# Tuning an antibody Fv against a helix-turn-helix regulator

The starting design was an antibody Fv aimed at a helix-turn-helix transcriptional regulator from a Chloroflexota bacterium (the sequence may be just one domain). All structures and binding effects here came from computation rather than experiment.

Target: MPGRRARRVLLKREALWDRLDRLNISQNELARRLGISTSHLSRLINGQRCPSPSMRRRLMEVLDCTEFDDLFYVVNGDA

Starting Fv: VH: EVQLVESGGGLVQPGGSLRLSCAASGLTISSYTMSWVRQAPGKGLEWVSVFWRSGRTNNADSVKGRFTISRDNSKNTLYLQMNSLRAEDTAVYYCARFTEHPGSDVWGQGTTVTVSS VL: DIQMTQSPSSLSASVGDRVTITCRASQSVTVYLNWYQQKPGKAPKLLIYAASNLYSGVPSRFSGSGSGTDFTLTISSLQPEDFAIYYCQEHFNYNGVFTFGPGTKVDIK

This is the structural model for those sequences.
């Protein structure tokens, strides 16, 4: 269903880094576990690229998170 | 209700020291990233220091080596130790909770530091 | 270090006017840009986060747009209570220093 405006999903960067510290894995190791390049992960973290639905599910799985709001928040995009 | 209350400001001579306190109520300070932001008289806002939830800290270049941010979780209080004070450090100092996503925007009322002979 | 500029430095406008304030970063901050309002003797208040998202409780006459290096805050119909200084702030570089813009003073005619 088309929505009234495009929505963007961003990573909660602080939450991501807190999870990496708890799991004792590096950002590069996270990229390896996700099956993406380190530059792709960097762009997701910096908000230059939005995670797809499948990428969001993989992130939650690898980082042992069960709720969308643990790692992500929604912002409004331009129409 | 959530409150941040700064204290410890005052008049100090150049080269002196002060310690600012930020007592929090209605939030557990160790659960959030906290910052000090200052504003010189008639001037804009300047970020001074941050204490990340993880325990990492960052300082502005203008205060690096002179100011130290710290946190006492048992007192639910954030501190800013200011050493080797200079006239340009004269400002109102705000304690604030940092967030980049939907959540509470919380600032204290500010405490005034005046550095003059 | 990221340098932030704002334009204009000050402006005067009438109640009901549309007011536009711009903010420019010396390098891309993507969408990690906040807008704050500050009234005399008070702490700043968050208006807009992530470049374009209205903070809770902020009147809908405020809006933000832009990404990368160029950002705009708009007040669609200026009200007497909007007399204040407006600051942009980047928080893109977690390993660096967050930077405020120099501020834009809005006076009511």
């Amino acid at each position: 269903m088309p929505g009234r405006r495009a929505r963007r999903v961003l990573l909660k960067r602080e939450a991501l880094w807190d999870r990496l510290d708890r799991l004792n894995i590096s950002q590069n190791e996270l990229a390896r576990r996700l099956g993406i390049s380190t530059s792709h992960l960097s762009r997701l973290i910096n908000g230059q690229r939005c995670p797809s639905p499948s990428m969001r599910r993989r992130l939650m799985e690898v980082l042992d998170c069960t709720e969308f709001d643990d790692l992500f928040y929604v912002v409004n995009g331009d129409a | 209700e959530v409150q941040l209350v700064e204290s410890g400001g005052g008049l100090v001579q150049p080269g002196g020291s002060l310690r600012l306190s930020c007592a929090a109520s209605g939030l557990t300070i160790s659960s959030y990233t906290m910052s000090w932001v200052r504003q010189a008289p008639g001037k804009g806002l300047e970020w001074v220091s941050v204490f990340w939830r993880s325990g990492r800290t960052n300082n502005a270049d203008s205060v690096k080596g002179r100011f130290t941010i710290s946190r006492d979780n048992s007192k639910n209080t954030l501190y800013l130790q200011m050493n080797s004070l200079r006239a340009e450090d004269t400002a109102v100092y705000y304690c604030a909770r940092f967030t980049e996503h939907p959540g509470s925007d919380v600032w204290g009322q500010g405490t005034t530091v005046t550095v003059s002979s | 270090d990221i340098q932030m500029t704002q334009s204009p430095s000050s402006l005067s406008a009438s109640v009901g006017d549309r007011v536009t304030i711009t903010c420019r970063a010396s390098q891309s901050v993507t969408v990690y840009l906040n807008w704050y309002q500050q009234k005399p003797g008070k702490a700043p208040k968050l208006l807009i986060y992530a470049a374009s998202n209205l903070y809770s409780g902020v009147p809908s006459r405020f809006s933000g747009s832009g990404s990368g290096t160029d950002f705009t805050l708009t007040i669609s119909s200026l009200q007497p209570e909007d007399f204040a200084i407006y600051y942009c702030q980047e928080h893109f570089n977690y390993n660096g220093v967050f930077t405020f813009g120099p501020g834009t003073k809005v006076d009511i005619k």

Numbering runs sequentially along each chain, without an antibody scheme. Binder residues are labelled heavy-chain or light-chain, and the rest belong to the target.

The heavy chain met a charged helix, with heavy-chain E100 salt-bridged to R13, heavy-chain R53 salt-bridged to D18 and heavy-chain T33 hydrogen-bonded to E14. The light chain's CDR-L3 reached R13 and W17 on that helix, CDR-L1 covered I45 through Q48, and CDR-L2 lay against V75 and N76.

## 1. Light-chain N53S

With N53S, the binder ended up binding worse in the prediction. This CDR-L2 asparagine had rested against V75 and hydrogen-bonded to the N76 backbone, whereas serine only grazed V74, V75 and N76. Serine is polar too, but was probably too short. New packing of heavy-chain W52 on E14 and heavy-chain E100 on K12 did not compensate.

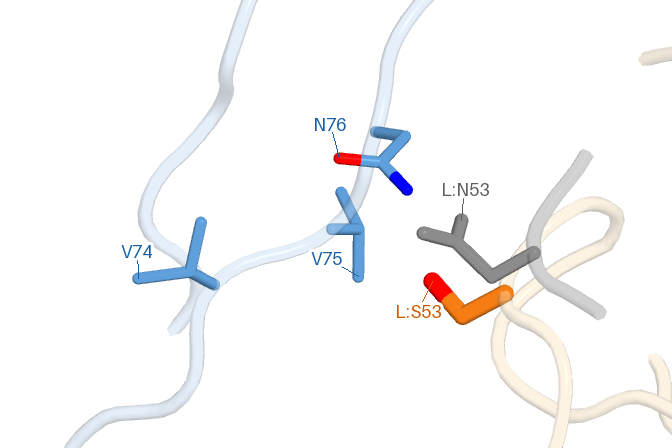
Light-chain N53S beside V74, V75 and N76, with the old side chain gray, the new one orange and target residues blue. Each close-up shows one of several predicted models, with close polar atoms joined by dashes; some don't hold up in repeat predictions, and the text doesn't count them.

## 2. Light-chain Y32R

The predicted outcome for Y32R was a loss of affinity. The CDR-L1 tyrosine had lain against R13, N46 and G47 while hydrogen-bonding to the I45 backbone. The mutant could not be placed reliably, so its contacts are unknown. A flexible cation may be a poor substitute for a flat ring, especially beside R13.

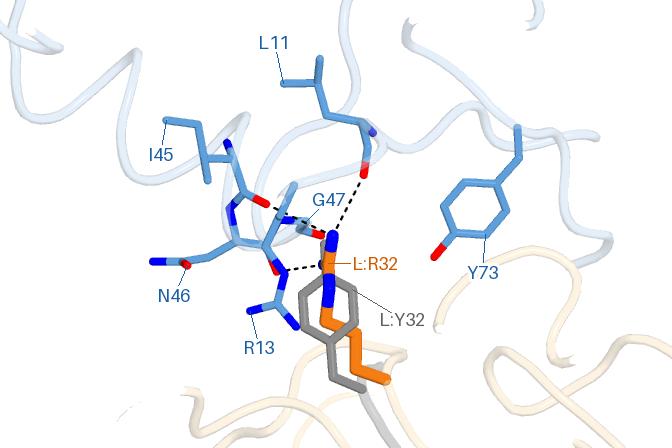
Light-chain Y32R with target residues L11, R13, I45, N46, G47 and Y73.

## 3. Light-chain Y32L

Y32L made the modelled binder less sticky toward the target. Again, no trustworthy binding arrangement emerged. Leucine is greasy but has neither a ring nor a hydroxyl, which suggests that hydrophobicity alone could not replace tyrosine's fit against R13 and its bond to I45.

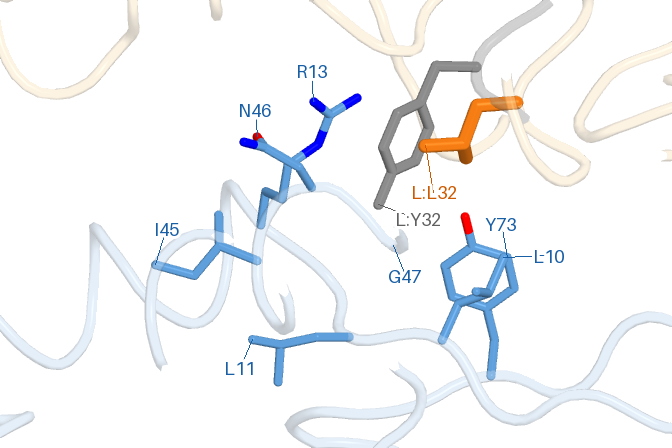
Light-chain Y32L with target residues L10, L11, R13, I45, N46, G47 and Y73.

## 4. Light-chain F92M

The F92M mutant's predicted engagement with the target faded. Like the phenylalanine it replaced in CDR-L3, methionine leaned on N46 and hydrogen-bonded to R13 through its own backbone. The contacts therefore don't explain the drop, though a rigid ring may cover N46 better than a flexible chain.

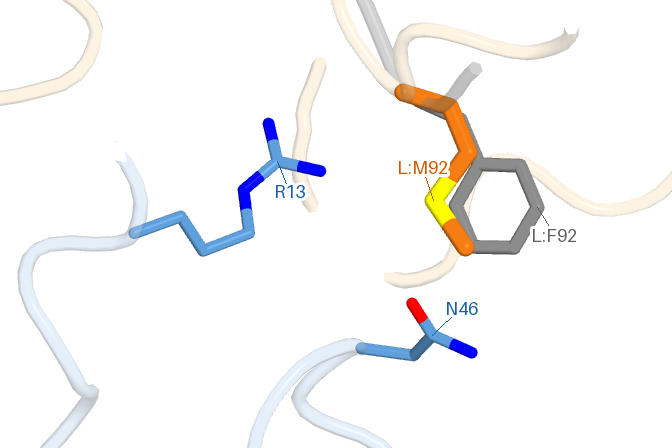
Light-chain F92M beside the target's R13 and N46.

## 5. Light-chain Y32E

As for Y32E, the binder was predicted to bind far worse. Glutamate might look like a partner for R13, but the mutant gave no dependable complex. It probably sacrificed the ring's packing against R13, N46 and G47 while adding a charge that is costly to bury.

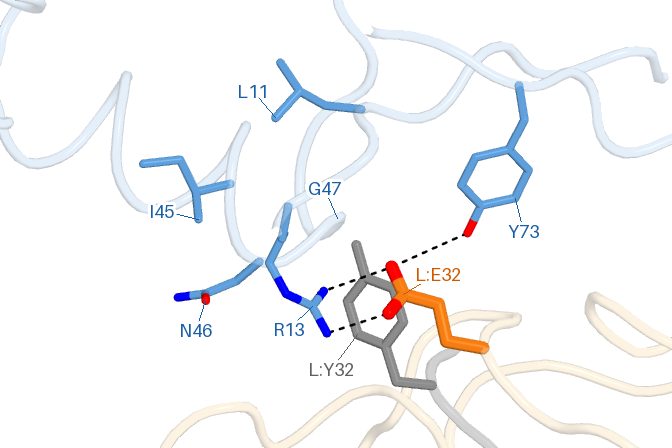
Light-chain Y32E with target residues L11, R13, I45, N46, G47 and Y73.

## 6. Light-chain Y32T

For Y32T, the prediction was a large loss of affinity. Its position on the target was uncertain. Threonine keeps a hydroxyl, but holds it close to the main chain, so it probably could neither reach the I45 backbone nor fill the space left by the ring.

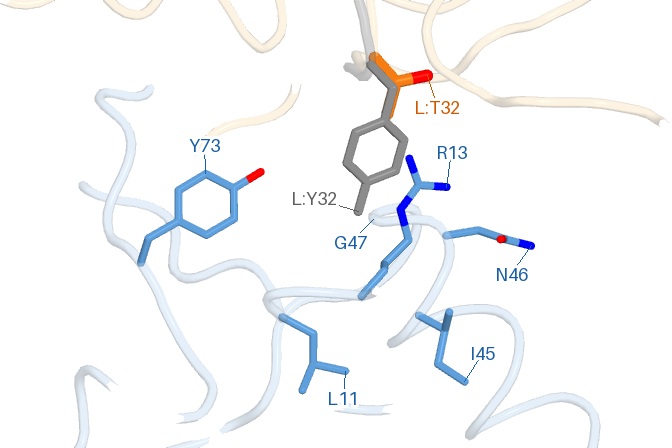
Light-chain Y32T, laid onto the earlier design's pose, with target residues L11, R13, I45, N46, G47 and Y73.

## 7. Heavy-chain E100W

E100W left the binder far less sticky in the model. The CDR-H3 glutamate had formed a salt bridge with R13 and used its backbone to hydrogen-bond to Y73. No reliable placement was found with tryptophan. The swap removed a countercharge for R13 and added considerable bulk, and either could have been responsible.

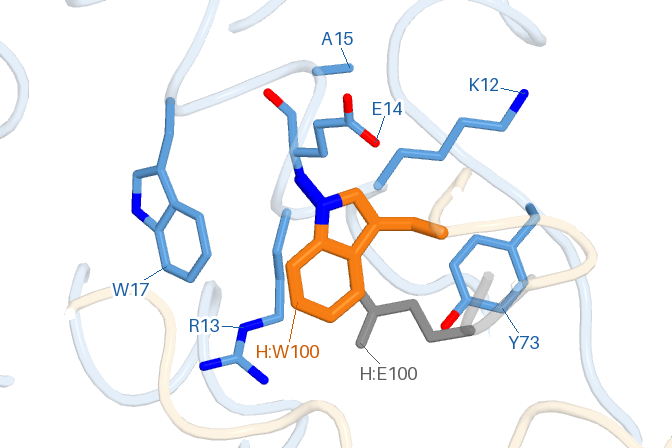
Heavy-chain E100W with target residues K12, R13, E14, A15, W17 and Y73.

## 8. Heavy-chain R53H

The R53H mutant's grip on the target was predicted to weaken. The CDR-H2 arginine's salt bridge with D18 gave way to a glancing contact. Histidine is shorter and mostly neutral at physiological pH, so it likely lacked both reach and charge. Heavy-chain W52 picked up packing against E14, but the starting Fv remained the best design so far.

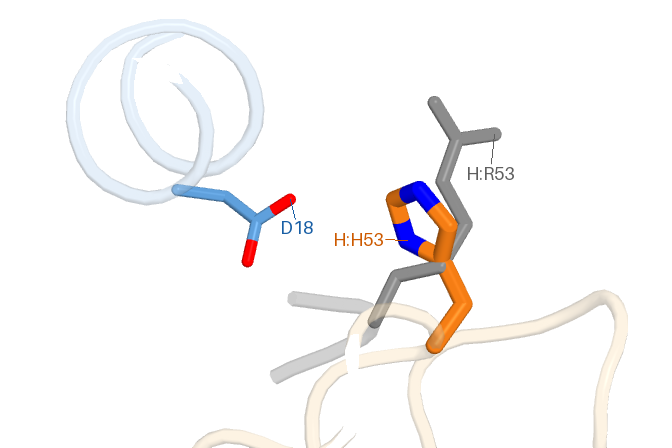
Heavy-chain R53H beside the target's D18, with the old binder laid onto the new pose.

## 9. Light-chain N53Y

With N53Y, predicted binding ended up worse. The mutant could not be positioned with confidence, leaving it unclear what became of the contacts with V75 and N76. Since the smaller serine had also lost ground, this spot may suit an amide's particular length and hydrogen-bonding geometry.

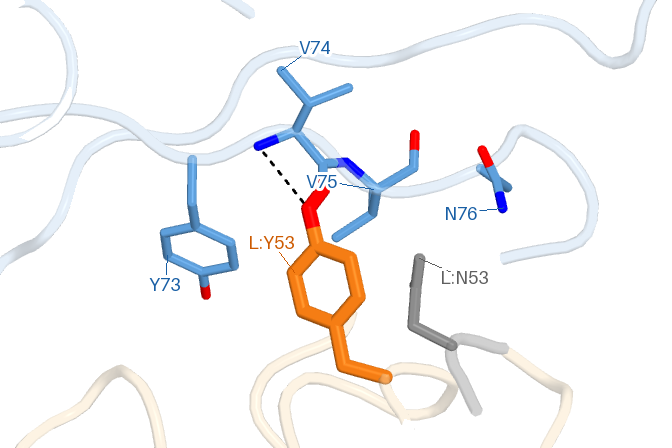
Light-chain N53Y with target residues Y73, V74, V75 and N76.

## 10. Light-chain Y94W

The predicted outcome for Y94W was a gain of affinity. This CDR-L3 tyrosine had packed against R13 and W17, and tryptophan kept both while extending to E14. The broader ring plausibly covered more of the helix face, including the aliphatic stems of its charged residues. Although heavy-chain P102 lost its contact with Y73, this mutant became the best design so far, and the swap was carried forward.

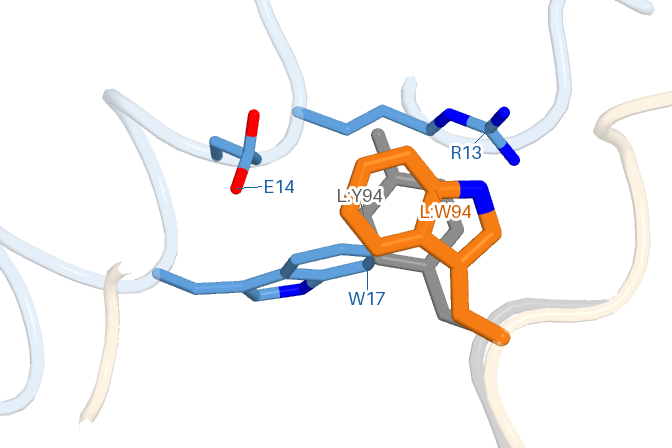
Light-chain Y94W beside the target's R13, E14 and W17.

## 11. Light-chain F92P

Added to the Y94W design, F92P made the binder far less sticky by prediction. No convincing complex was obtained. Phenylalanine had contributed both packing against N46 and a main-chain hydrogen bond to R13. Proline removes the aromatic ring and constrains the backbone, so it may have disturbed both.

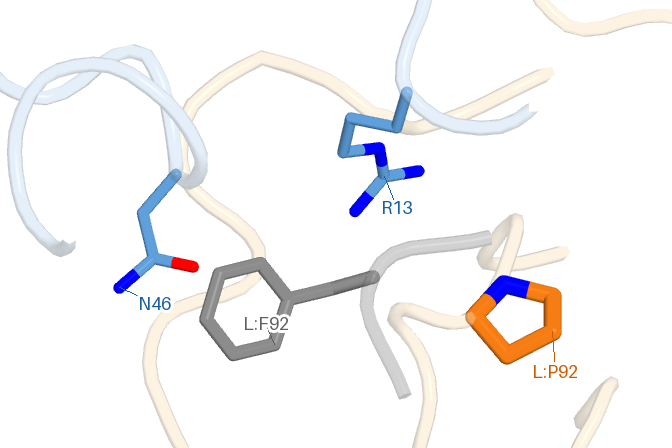
Light-chain F92P beside the target's R13 and N46.

## 12. Light-chain F92D

The F92D mutant's computed engagement fell sharply. Its placement was also uncertain. Aspartate is short and charged, and probably a poor cover for N46 even with R13 nearby. The milder loss with methionine, albeit before Y94W, fits a preference for a large nonpolar side chain here.

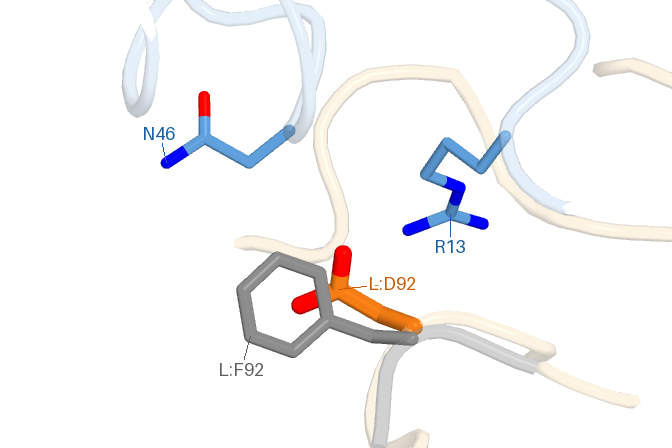
Light-chain F92D beside the target's R13 and N46.

## 13. Heavy-chain H101P

As for H101P, the binder ended up with better predicted binding. Histidine and proline both sat against K12 and Y73, so the contacts alone don't account for the gain. Proline next to heavy-chain P102 may have stiffened CDR-H3 in a useful shape, and its nonpolar ring can pack well against tyrosine. This mutant, carrying light-chain Y94W too, became the best design so far.

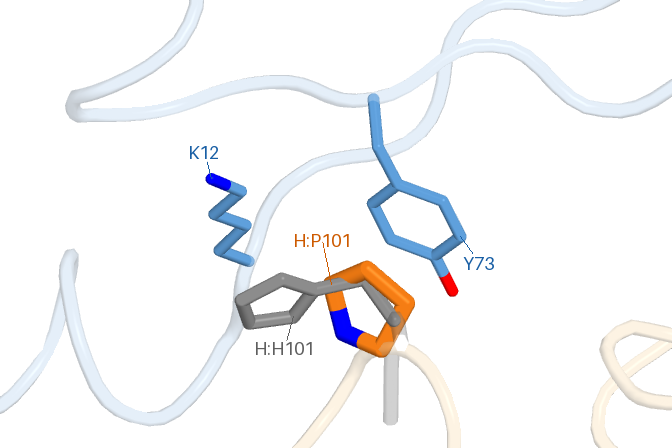
Heavy-chain H101P beside the target's K12 and Y73.

## 14. Heavy-chain R53N

For R53N, the model pointed to a loss of affinity. In the best design so far, the arginine bridged to D18, lay against E14 and hydrogen-bonded to the E14 backbone. Asparagine merely brushed E14, and new packing of heavy-chain E100 on Y73 did not make up the difference. As with histidine, a shorter, neutral residue seemed ill suited to this acidic patch.

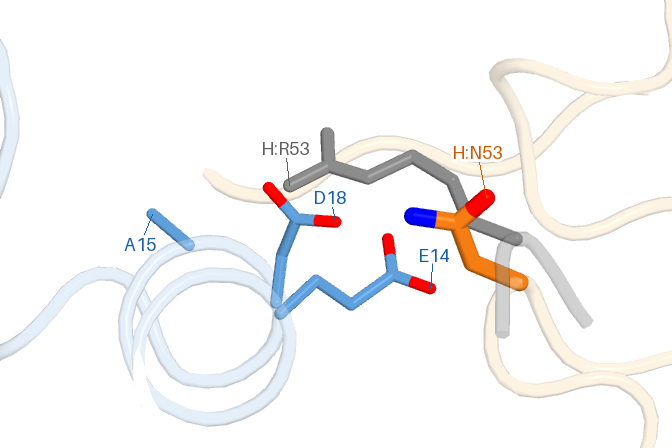
Heavy-chain R53N with target residues E14, A15 and D18.

## 15. Light-chain Y32L

Tried on the design carrying light-chain Y94W and heavy-chain H101P, Y32L again lowered predicted stickiness. This time the mutant could be placed, and leucine made only faint contact with R13, N46 and Y73. The I45 hydrogen bond and the packing against G47 were gone, supporting the idea that tyrosine's shape and hydroxyl both mattered.

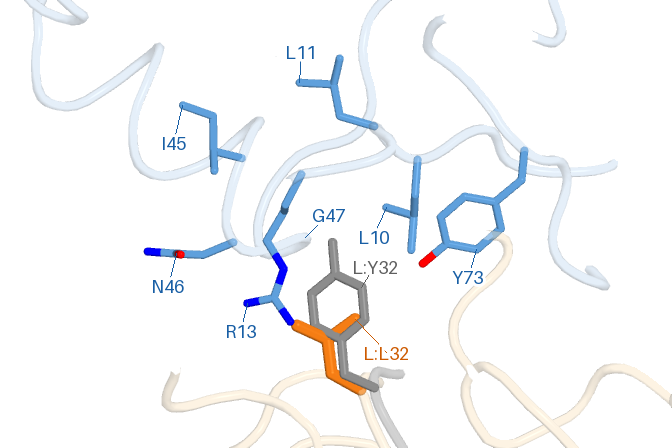
Light-chain Y32L with target residues L10, L11, R13, I45, N46, G47 and Y73.

## The final design

The overall best was mutant 13, combining light-chain Y94W with heavy-chain H101P. It was predicted to bind far better than the starting Fv, though confidence in its modelled interface was only moderate.

Final Fv: VH: EVQLVESGGGLVQPGGSLRLSCAASGLTISSYTMSWVRQAPGKGLEWVSVFWRSGRTNNADSVKGRFTISRDNSKNTLYLQMNSLRAEDTAVYYCARFTEPPGSDVWGQGTTVTVSS VL: DIQMTQSPSSLSASVGDRVTITCRASQSVTVYLNWYQQKPGKAPKLLIYAASNLYSGVPSRFSGSGSGTDFTLTISSLQPEDFAIYYCQEHFNWNGVFTFGPGTKVDIK

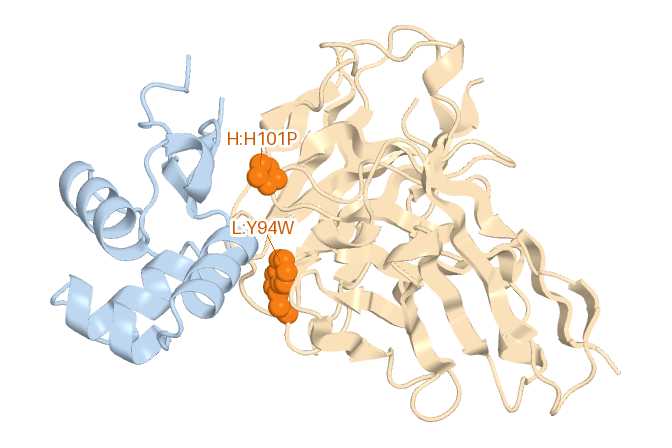
The final complex, with the target pale blue, the binder pale orange and the side chains that differ from the start shown as orange spheres.

## What this target wants from a binder

The predictions favored surrounding R13 with complementary partners: an acid at heavy-chain 100, aromatic rings at light-chain 32 and 94, and backbone hydrogen bonds from light-chain 91 and 92. Tyrosine at light-chain 32 also tied in I45 through G47, while tryptophan at light-chain 94 spanned R13, E14 and W17.

Around that core, they favored a long positive side chain at heavy-chain 53 for E14 and D18, and proline at heavy-chain 101 against K12 and Y73. On the light chain, they preferred phenylalanine at 92 over N46 and asparagine at 53 along V74 through N76.

They argued against shortening or neutralizing the salt-bridge partners, and against trading light-chain N53 for serine or tyrosine. They also disfavored giving up the rings at light-chain 32 and 92, where even an acid placed near R13 brought a large predicted loss.